# Designing a nanobody against RsfS

The target is the ribosomal silencing factor RsfS from Chlorobiaceae.

Target sequence: MKSEHESNEAMVQEIEESELLAQRIAELALEKKCEVVKILDVRGLTSITDFFVIATADSERKAKASADHILDELRTEEGERPLHVEGLDSQHWILLDYVDVVVHLFLPDERRFYDLESLWSDAPTTLVG

Starting nanobody, numbered sequentially: QVQLAESGGGLVQPGGSLRLSCSASGGLDDIIVVGWYRQAPGKQRELVASINLGSNYTTNYADSVKGRFTISRDNVEKRVYLEMNNLKPEDTAVYYCNALRDTKLYWGQGTQVTVSS

In silico complex, binder last:
């Protein structure tokens, strides 16, 4: 017989490493003054990843600097390297694929136009800043 | 590996129409979004239209082309189109399609659109 204690304990889970990674990435984006930084929890909604981190950089220079900051700090702190990086040449839309977390750094027009967030309107969303 | 190909560019007079097509070598399966950019001589590349293929096919347009350009998907031909009506000389540019598949971004090689009398 499953006890009520076991049921409550099953609903209270440790923060997974992918969620901690997403939170750390969002912090790093904020350190570089990215705006409207959101974490989308897509676990159970897609097989692409566990979390998206979506942020706006108001210039190509800020987008590149933010991507570099994330890449450098995660490598130094966690030994984390992305599976791949896209968009560094145009800097209008930079994608960092850390497998369990996918980062989208957009210039304002790209974020508004592509509206990736609408694909995941059912995802729990955290506005980090 | 996906390769995008644009077609349908050409020379038209002001007020004319063209339809650009974007196709992917593996088809459009797993393509999440498609955007059309343009780059005029001496100018930076700009996003002019987008379609979200993973939702209700939400579309967005730059103000400069709203009401004149329409982006759409043809489910039968598995292509994304940019229908350009009432073309103006300032629409002259190389037009590129861009797509996100899973976590990879792809660009086409571009197609020239020239609007002149």
């Amino acid at each position: 017989m499953k006890s009520e204690h076991e049921s409550n304990e099953a609903m209270v889970q440790e923060i997974e490493e992918s969620e901690l990674l997403a939170q750390r990435i969002a912090e790093l984006a904020l350190e570089k003054k990215c705006e409207v930084v959101k974490i989308l929890d897509v676990r159970g909604l897609t097989s692409i990843t566990d979390f998206f981190v979506i942020a706006t950089a108001d210039s190509e220079r800020k987008a590149k600097a933010s991507a570099d900051h994330i890449l450098d700090e995660l490598r130094t702190e966690e030994g984390e390297r992305p599976l791949h990086v896209e968009g560094l040449d145009s800097q209008h839309w930079i994608l960092l694929d850390y497998v369990d977390v996918v980062v989208h750094l957009f210039l304002p027009d790209e974020r508004r136009f592509y509206d990736l967030e609408s694909l995941w309107s059912d995802a729990p969303t955290t506005l980090v800043g | 590996q996906v390769q995008l190909a644009e077609s349908g560019g050409g020379l038209v007079q002001p007020g004319g129409s063209l339809r650009l097509s974007c196709s992917a070598s593996g088809g459009l399966d797993d393509i999440i979004v498609v955007g059309w950019y343009r780059q005029a001589p001496g100018k930076q590349r700009e996003l002019v239209a987008s379609i979200n293929l993973g939702s209700n096919y939400t579309t967005n347009y730059a103000d400069s082309v709203k009401g004149r350009f329409t982006i759409s998907r043809d489910n039968v031909e598995k292509r994304v189109y940019l229908e350009m009506n009432n073309l103006k000389p300032e629409d002259t540019a190389v037009y590129y399609c861009n797509a996100l598949r899973d976590t990879k971004l792809y660009w086409g090689q571009g197609t020239q659109v020239t609007v002149s009398s």

All structures and binding effects here are computed rather than measured, and may be mistaken.

## N52F + T103I + K104Q

What happens when three polar binder residues change together? The candidate ranks far worse than the starting design and cannot be placed reliably. Asn52 in CDR2 had hydrogen-bonded to the backbone of the target's Tyr114 and Asp115. In CDR3, Thr103 had bonded to the target's His84 and Asp97, while Lys104 lay against His84. Phenylalanine and isoleucine cannot make side-chain hydrogen bonds, which may matter.

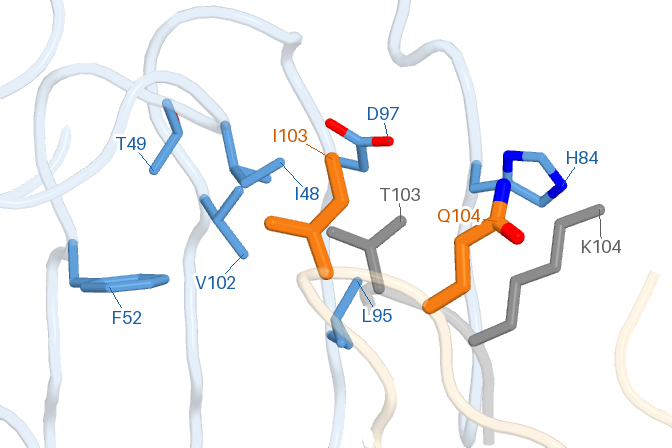
T103I and K104Q near the target's His84, Leu95 and Asp97, with old side chains gray, new ones orange and target residues blue. Dashes in these pictures mark polar contacts in a single prediction; the description keeps to bonds found in a majority of the models.

## N52S + S55D + L100E

Does the interface accept two new acids and a shorter residue 52? This candidate underperforms badly in silico, with no dependable docking. Leu100 in CDR3 had rested against the target's Trp93 and Leu116, a greasy setting that probably disfavors charge. Serine also shortens the reach of position 52, whereas Ser55 in CDR2 had little contact to lose.

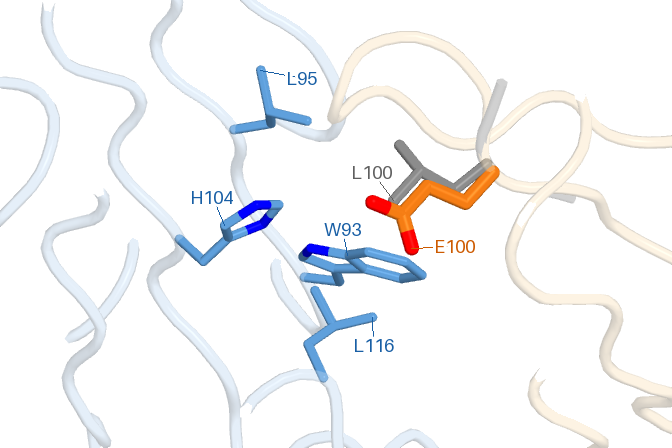
L100E laid onto the earlier pose, near the target's Trp93 and Leu116.

## V33G + G54E + K104R

Can CDR1 give up a side chain while positions 54 and 104 grow? The swaps are predicted to impair binding severely, and the complex is uncertain. Glycine removes the carbons with which Val33 met the target's Trp93, Tyr114 and Leu116. That is a plausible cause, though the changes beside target Leu119 and His84 could contribute.

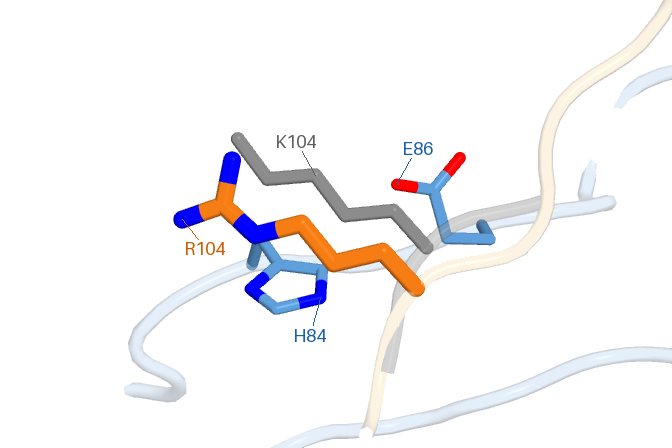
K104R beside the target's His84 and Glu86.

## I32L

Does moving one methyl branch in CDR1 matter? The candidate ranks better and becomes the incumbent. Leucine lies against the target's Leu119 as isoleucine did, and binder Asn52 gains a hydrogen bond to target Ser118. The new shape may let the neighboring loop settle differently.

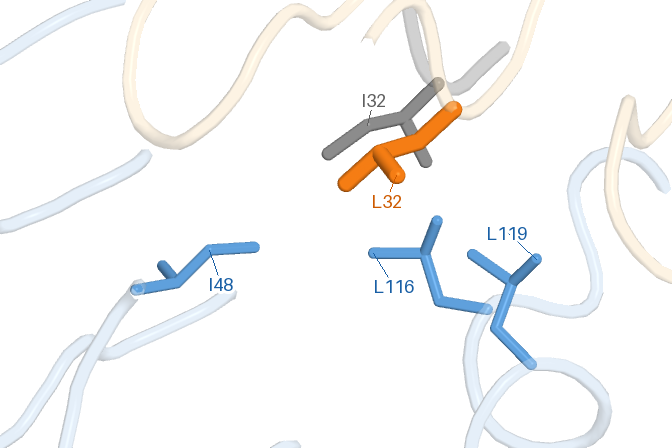
I32L near the target's Ile48, Leu116 and Leu119.

## L32A + V33L + D102R

How about shifting bulk along CDR1 and reversing a CDR3 charge? The result is inferior by the score. Ala32 only grazes the target's Leu119, which Leu33 now reaches. Arg102 bonds to target Ser47 and leans on Ile48. Binder Leu100 trades target Leu116 for His104. The new contacts apparently fail to offset the losses.

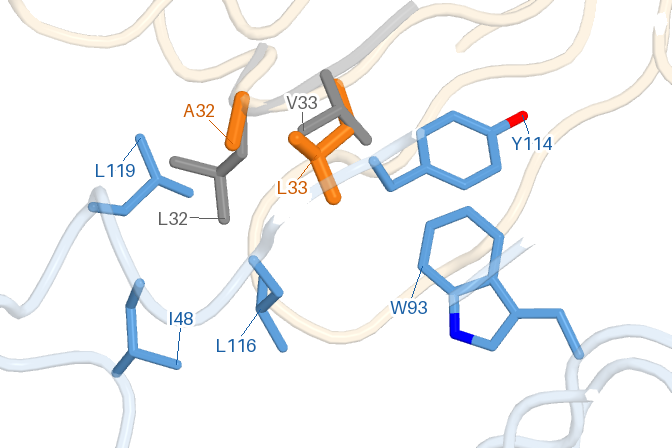
V33L and L32A near the target's Trp93, Tyr114, Leu116 and Leu119.

## V33P + S55L + D102G

Would proline, leucine and glycine suit these three loops? The candidate ranks far below the incumbent, and its placement is unresolved. Binder Ser55 and Asp102 had little or no target contact. Suspicion therefore falls on Pro33, which constrains the backbone where valine had fitted against the target's Trp93, Tyr114 and Leu116.

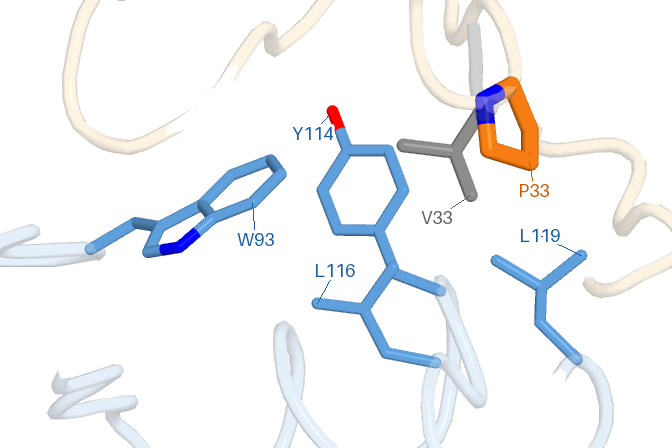
V33P laid onto the earlier pose, near the target's Trp93, Tyr114 and Leu116.

## V34I + S50N + N98E

Can larger side chains serve around the target's Tyr114? Predicted binding suffers greatly. Binder Asn50 keeps serine's bond to the target's Phe113 backbone, and Glu98 still bonds to Tyr114. However, residues 34 and 50 draw away from Tyr114, and CDR1 loses target Trp93, Leu116 and Leu119. Preserved hydrogen bonds seem insufficient when hydrophobic contacts loosen.

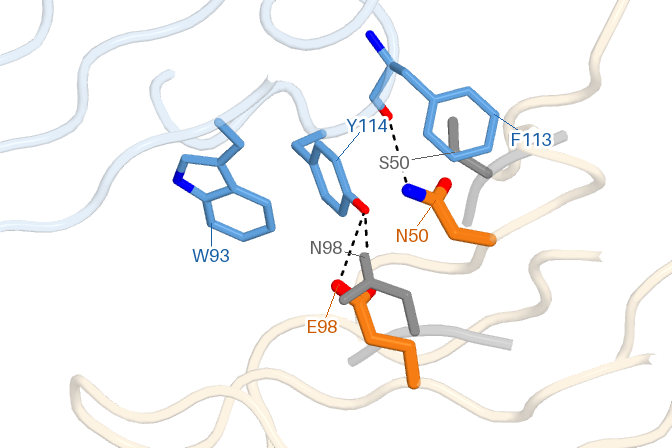
S50N and N98E near the target's Trp93, Phe113 and Tyr114.

## G54R

What does arginine do in place of this CDR2 glycine? Alone, it ranks much worse. It lies against the target's Leu119, which glycine only brushed, so the contacts do not explain the drop. This version of the loop may need glycine's flexibility.

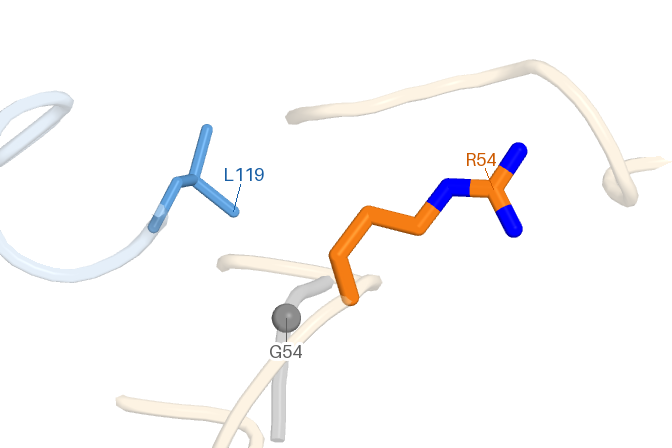
G54R beside the target's Leu119.

## L32H + V34L + L100E

How does the binder fare with two leucines made polar and Val34 enlarged? It underperforms heavily in silico, without a trustworthy complex. Leu32 had covered the target's Leu119, and Leu100 its Trp93 and Leu116, surfaces that histidine and glutamate probably suit poorly. Val34 had only skimmed target Tyr114.

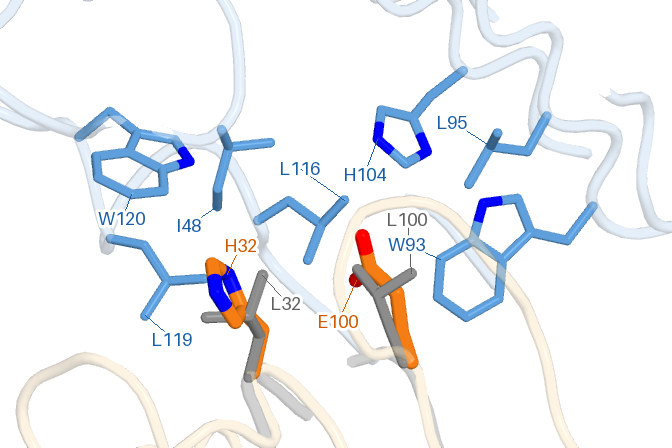
L100E and L32H laid onto the earlier pose, near the target's Trp93, Leu116 and Leu119.

## D29L + N56G + D102G

What follows from one swap in each binding loop? The candidate ranks about level, and the incumbent stays. Binder positions 29 and 56 make no lasting target contact before or after, and position 102 still just brushes target Ile48. These peripheral side chains appear to contribute little.

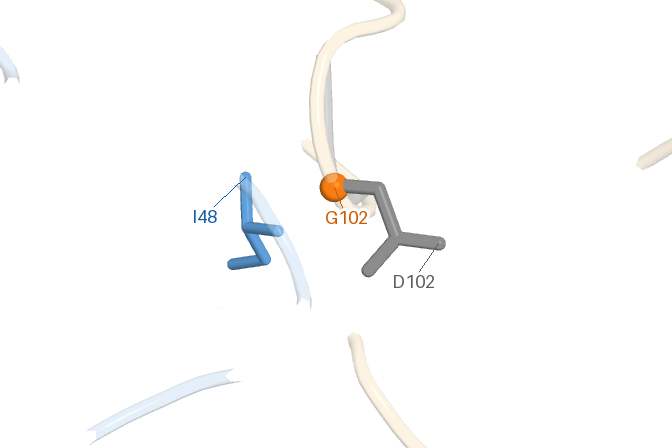
D102G near the target's Ile48.

## L32F + G35N + L105Y

Is there room for two aromatic rings and an asparagine? The swaps are predicted to impair binding sharply, leaving the docking in doubt. Binder Leu32 had met target Leu119, Gly35 sat near Tyr114, and Leu105 in CDR3 lay against Glu86 and Trp93. All three grow, so crowding is plausible.

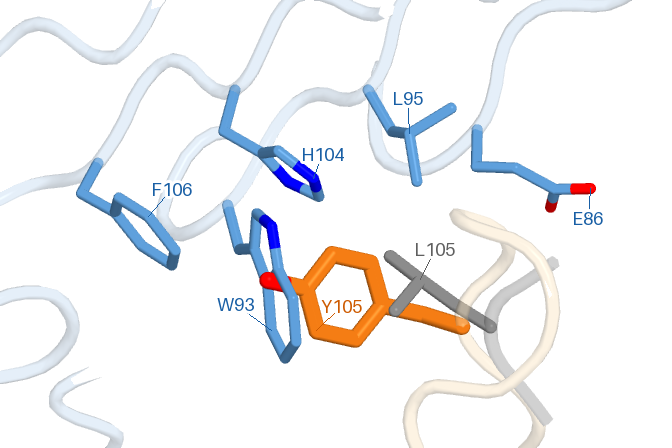
L105Y laid onto the earlier pose, near the target's Glu86 and Trp93.

## V33L

What does one extra carbon at position 33 do by itself? It makes the design far inferior by the score. Leucine keeps the target's Trp93 and Tyr114 but exchanges Leu116 for Leu119. Binder Leu100 also leaves Leu116, as in the earlier candidate containing V33L, suggesting that the larger side chain disturbs its neighbors.

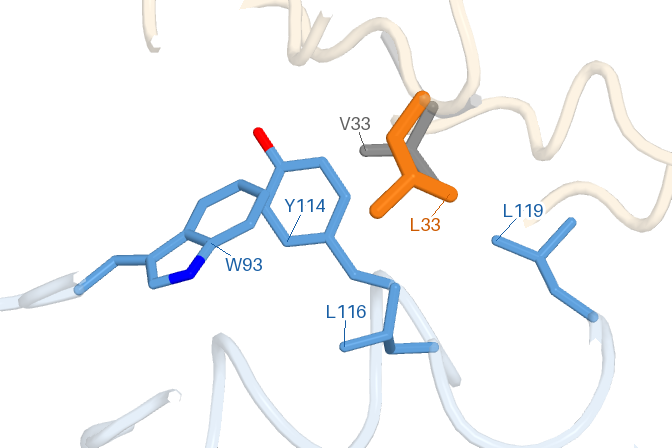
V33L among the target's Trp93, Tyr114, Leu116 and Leu119.

## G54Y + N98F + L105A

Can two added rings compensate for a trimmed leucine? The candidate ranks far worse. Binder Tyr54 meets target Leu119, and Phe98 meets Trp93 and Tyr114, but asparagine's hydrogen bond to Tyr114 disappears. Ala105 leaves target Trp93 and hardly reaches Glu86, while binder Val33 loses Trp93 and Leu116. The rings may displace well-fitted contacts.

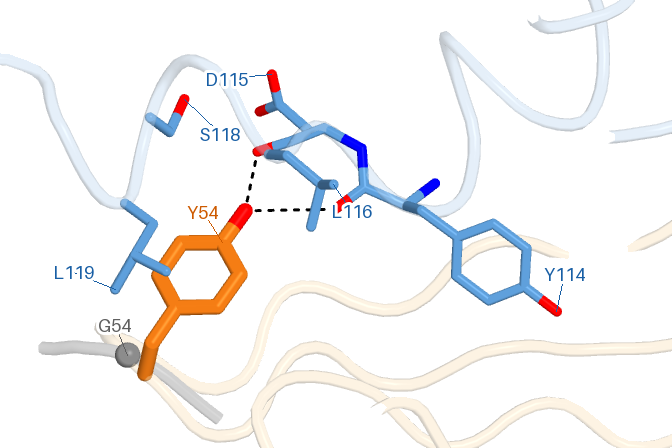
G54Y near the target's Asp115, Ser118 and Leu119.

## L32M + N52F + T103F

Would a more hydrophobic binding face help? It underperforms by a wide margin in silico, with no reliable placement. The phenylalanines remove binder side chains that bonded to the target's Tyr114, Asp115, Ser118 and Asp97, and their bulk may be hard to house. Methionine's effect beside target Leu119 cannot be separated out.

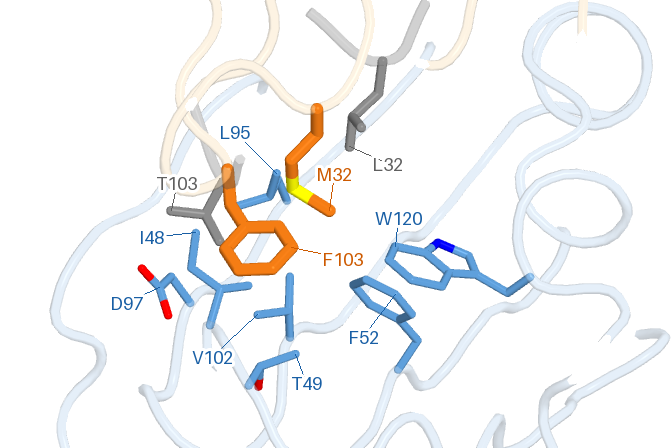
T103F and L32M near the target's Ile48, Asp97, Val102 and Trp120.

## V34L + S50T + T103L

What about three modest enlargements? The candidate is inferior by the score. Binder Leu34 remains marginal, and Thr50 preserves serine's contacts. Leu103 gains target Ile48 and Leu95 and keeps its backbone bond to His84, but loses the bond to Asp97. That loss may contribute, as may binder Leu32 and Leu100 leaving target Leu119 and Leu116.

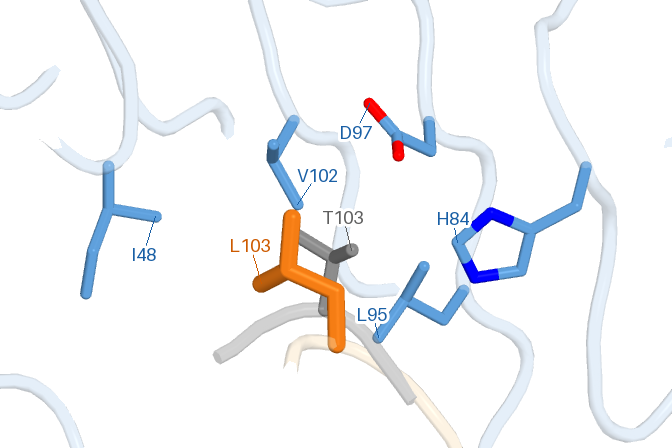
T103L near the target's Ile48, His84, Leu95 and Asp97.

## S50T + G54R + Y57G

How do three swaps within CDR2 combine? They outperform the incumbent in silico and are carried forward. Thr50 retains the target's Phe113 and Tyr114, Arg54 lies against Leu119, and binder Ala62 gains Phe113. Asn52 loses its bonds to the target backbone. Position 57 stays clear of the target, but glycine there might let the loop accommodate the arginine that ranked so poorly alone.

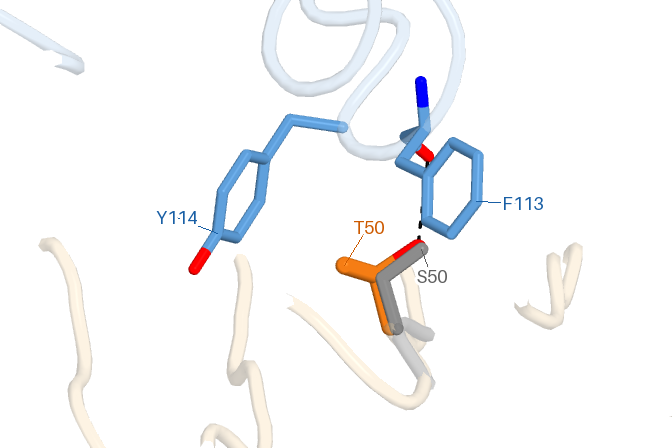
S50T beside the target's Phe113 and Tyr114.

## N52G + S55E + T58P

What comes of reshaping CDR2 further? The swaps are predicted to improve binding and are kept. Gly52 gives up the bond to target Ser118, and Glu55 sits clear of the target. Pro58 meets target Asp115, Ser118 and Leu119, where threonine had no lasting contact.

Binder Arg54 now bonds to the target's Leu119 backbone and forms a salt bridge with Asp122, while Leu32 moves from Leu119 to Trp120. These gains seem to outweigh binder Val33 losing target Leu116 and Tyr37 losing Glu110, although no single swap can be credited.

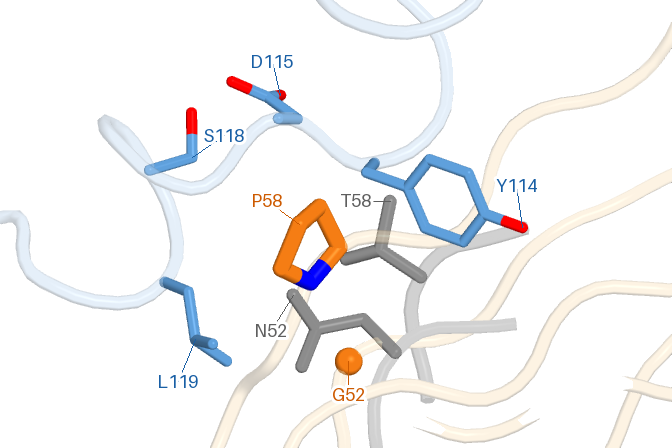
N52G and T58P near the target's Asp115, Ser118 and Leu119.

## What the predictions favor

The best design carries I32L + S50T + N52G + G54R + S55E + Y57G + T58P. It ranks far better than the start, with a confidently modelled interface.

Final sequence: QVQLAESGGGLVQPGGSLRLSCSASGGLDDILVVGWYRQAPGKQRELVATIGLRENGPTNYADSVKGRFTISRDNVEKRVYLEMNNLKPEDTAVYYCNALRDTKLYWGQGTQVTVSS

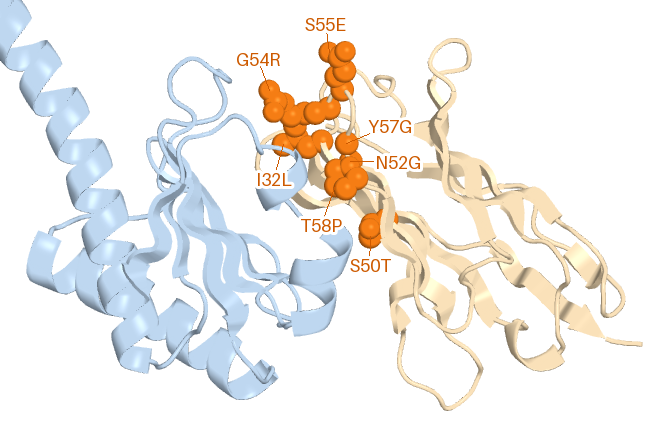
The final complex, with the target pale blue, the binder pale orange and changed side chains as orange spheres.

The predictions favor compact hydrophobic side chains around the target's Trp93 and Tyr114, supplied by binder Val33, Leu100 and Leu105. Leu32 covers target Ile48 and Trp120, and framework Leu47 lies against Phe113 and Tyr114.

Polar partners complete the fit. Binder Tyr37 and Asn98 bond to target Tyr114, Thr50 and Asn60 to the Phe113 backbone, and Thr103 to His84 and Asp97. Arg54 reaches target Asp122, but is favored only in a remodelled CDR2, here with glycines at 52 and 57 and Pro58 against target Leu119.

The clearest swap to avoid is leucine at binder position 33. Combined swaps also argue, less directly, against glycine or proline there, charge at 100, phenylalanine at 52, and hydrophobic replacements for Thr103.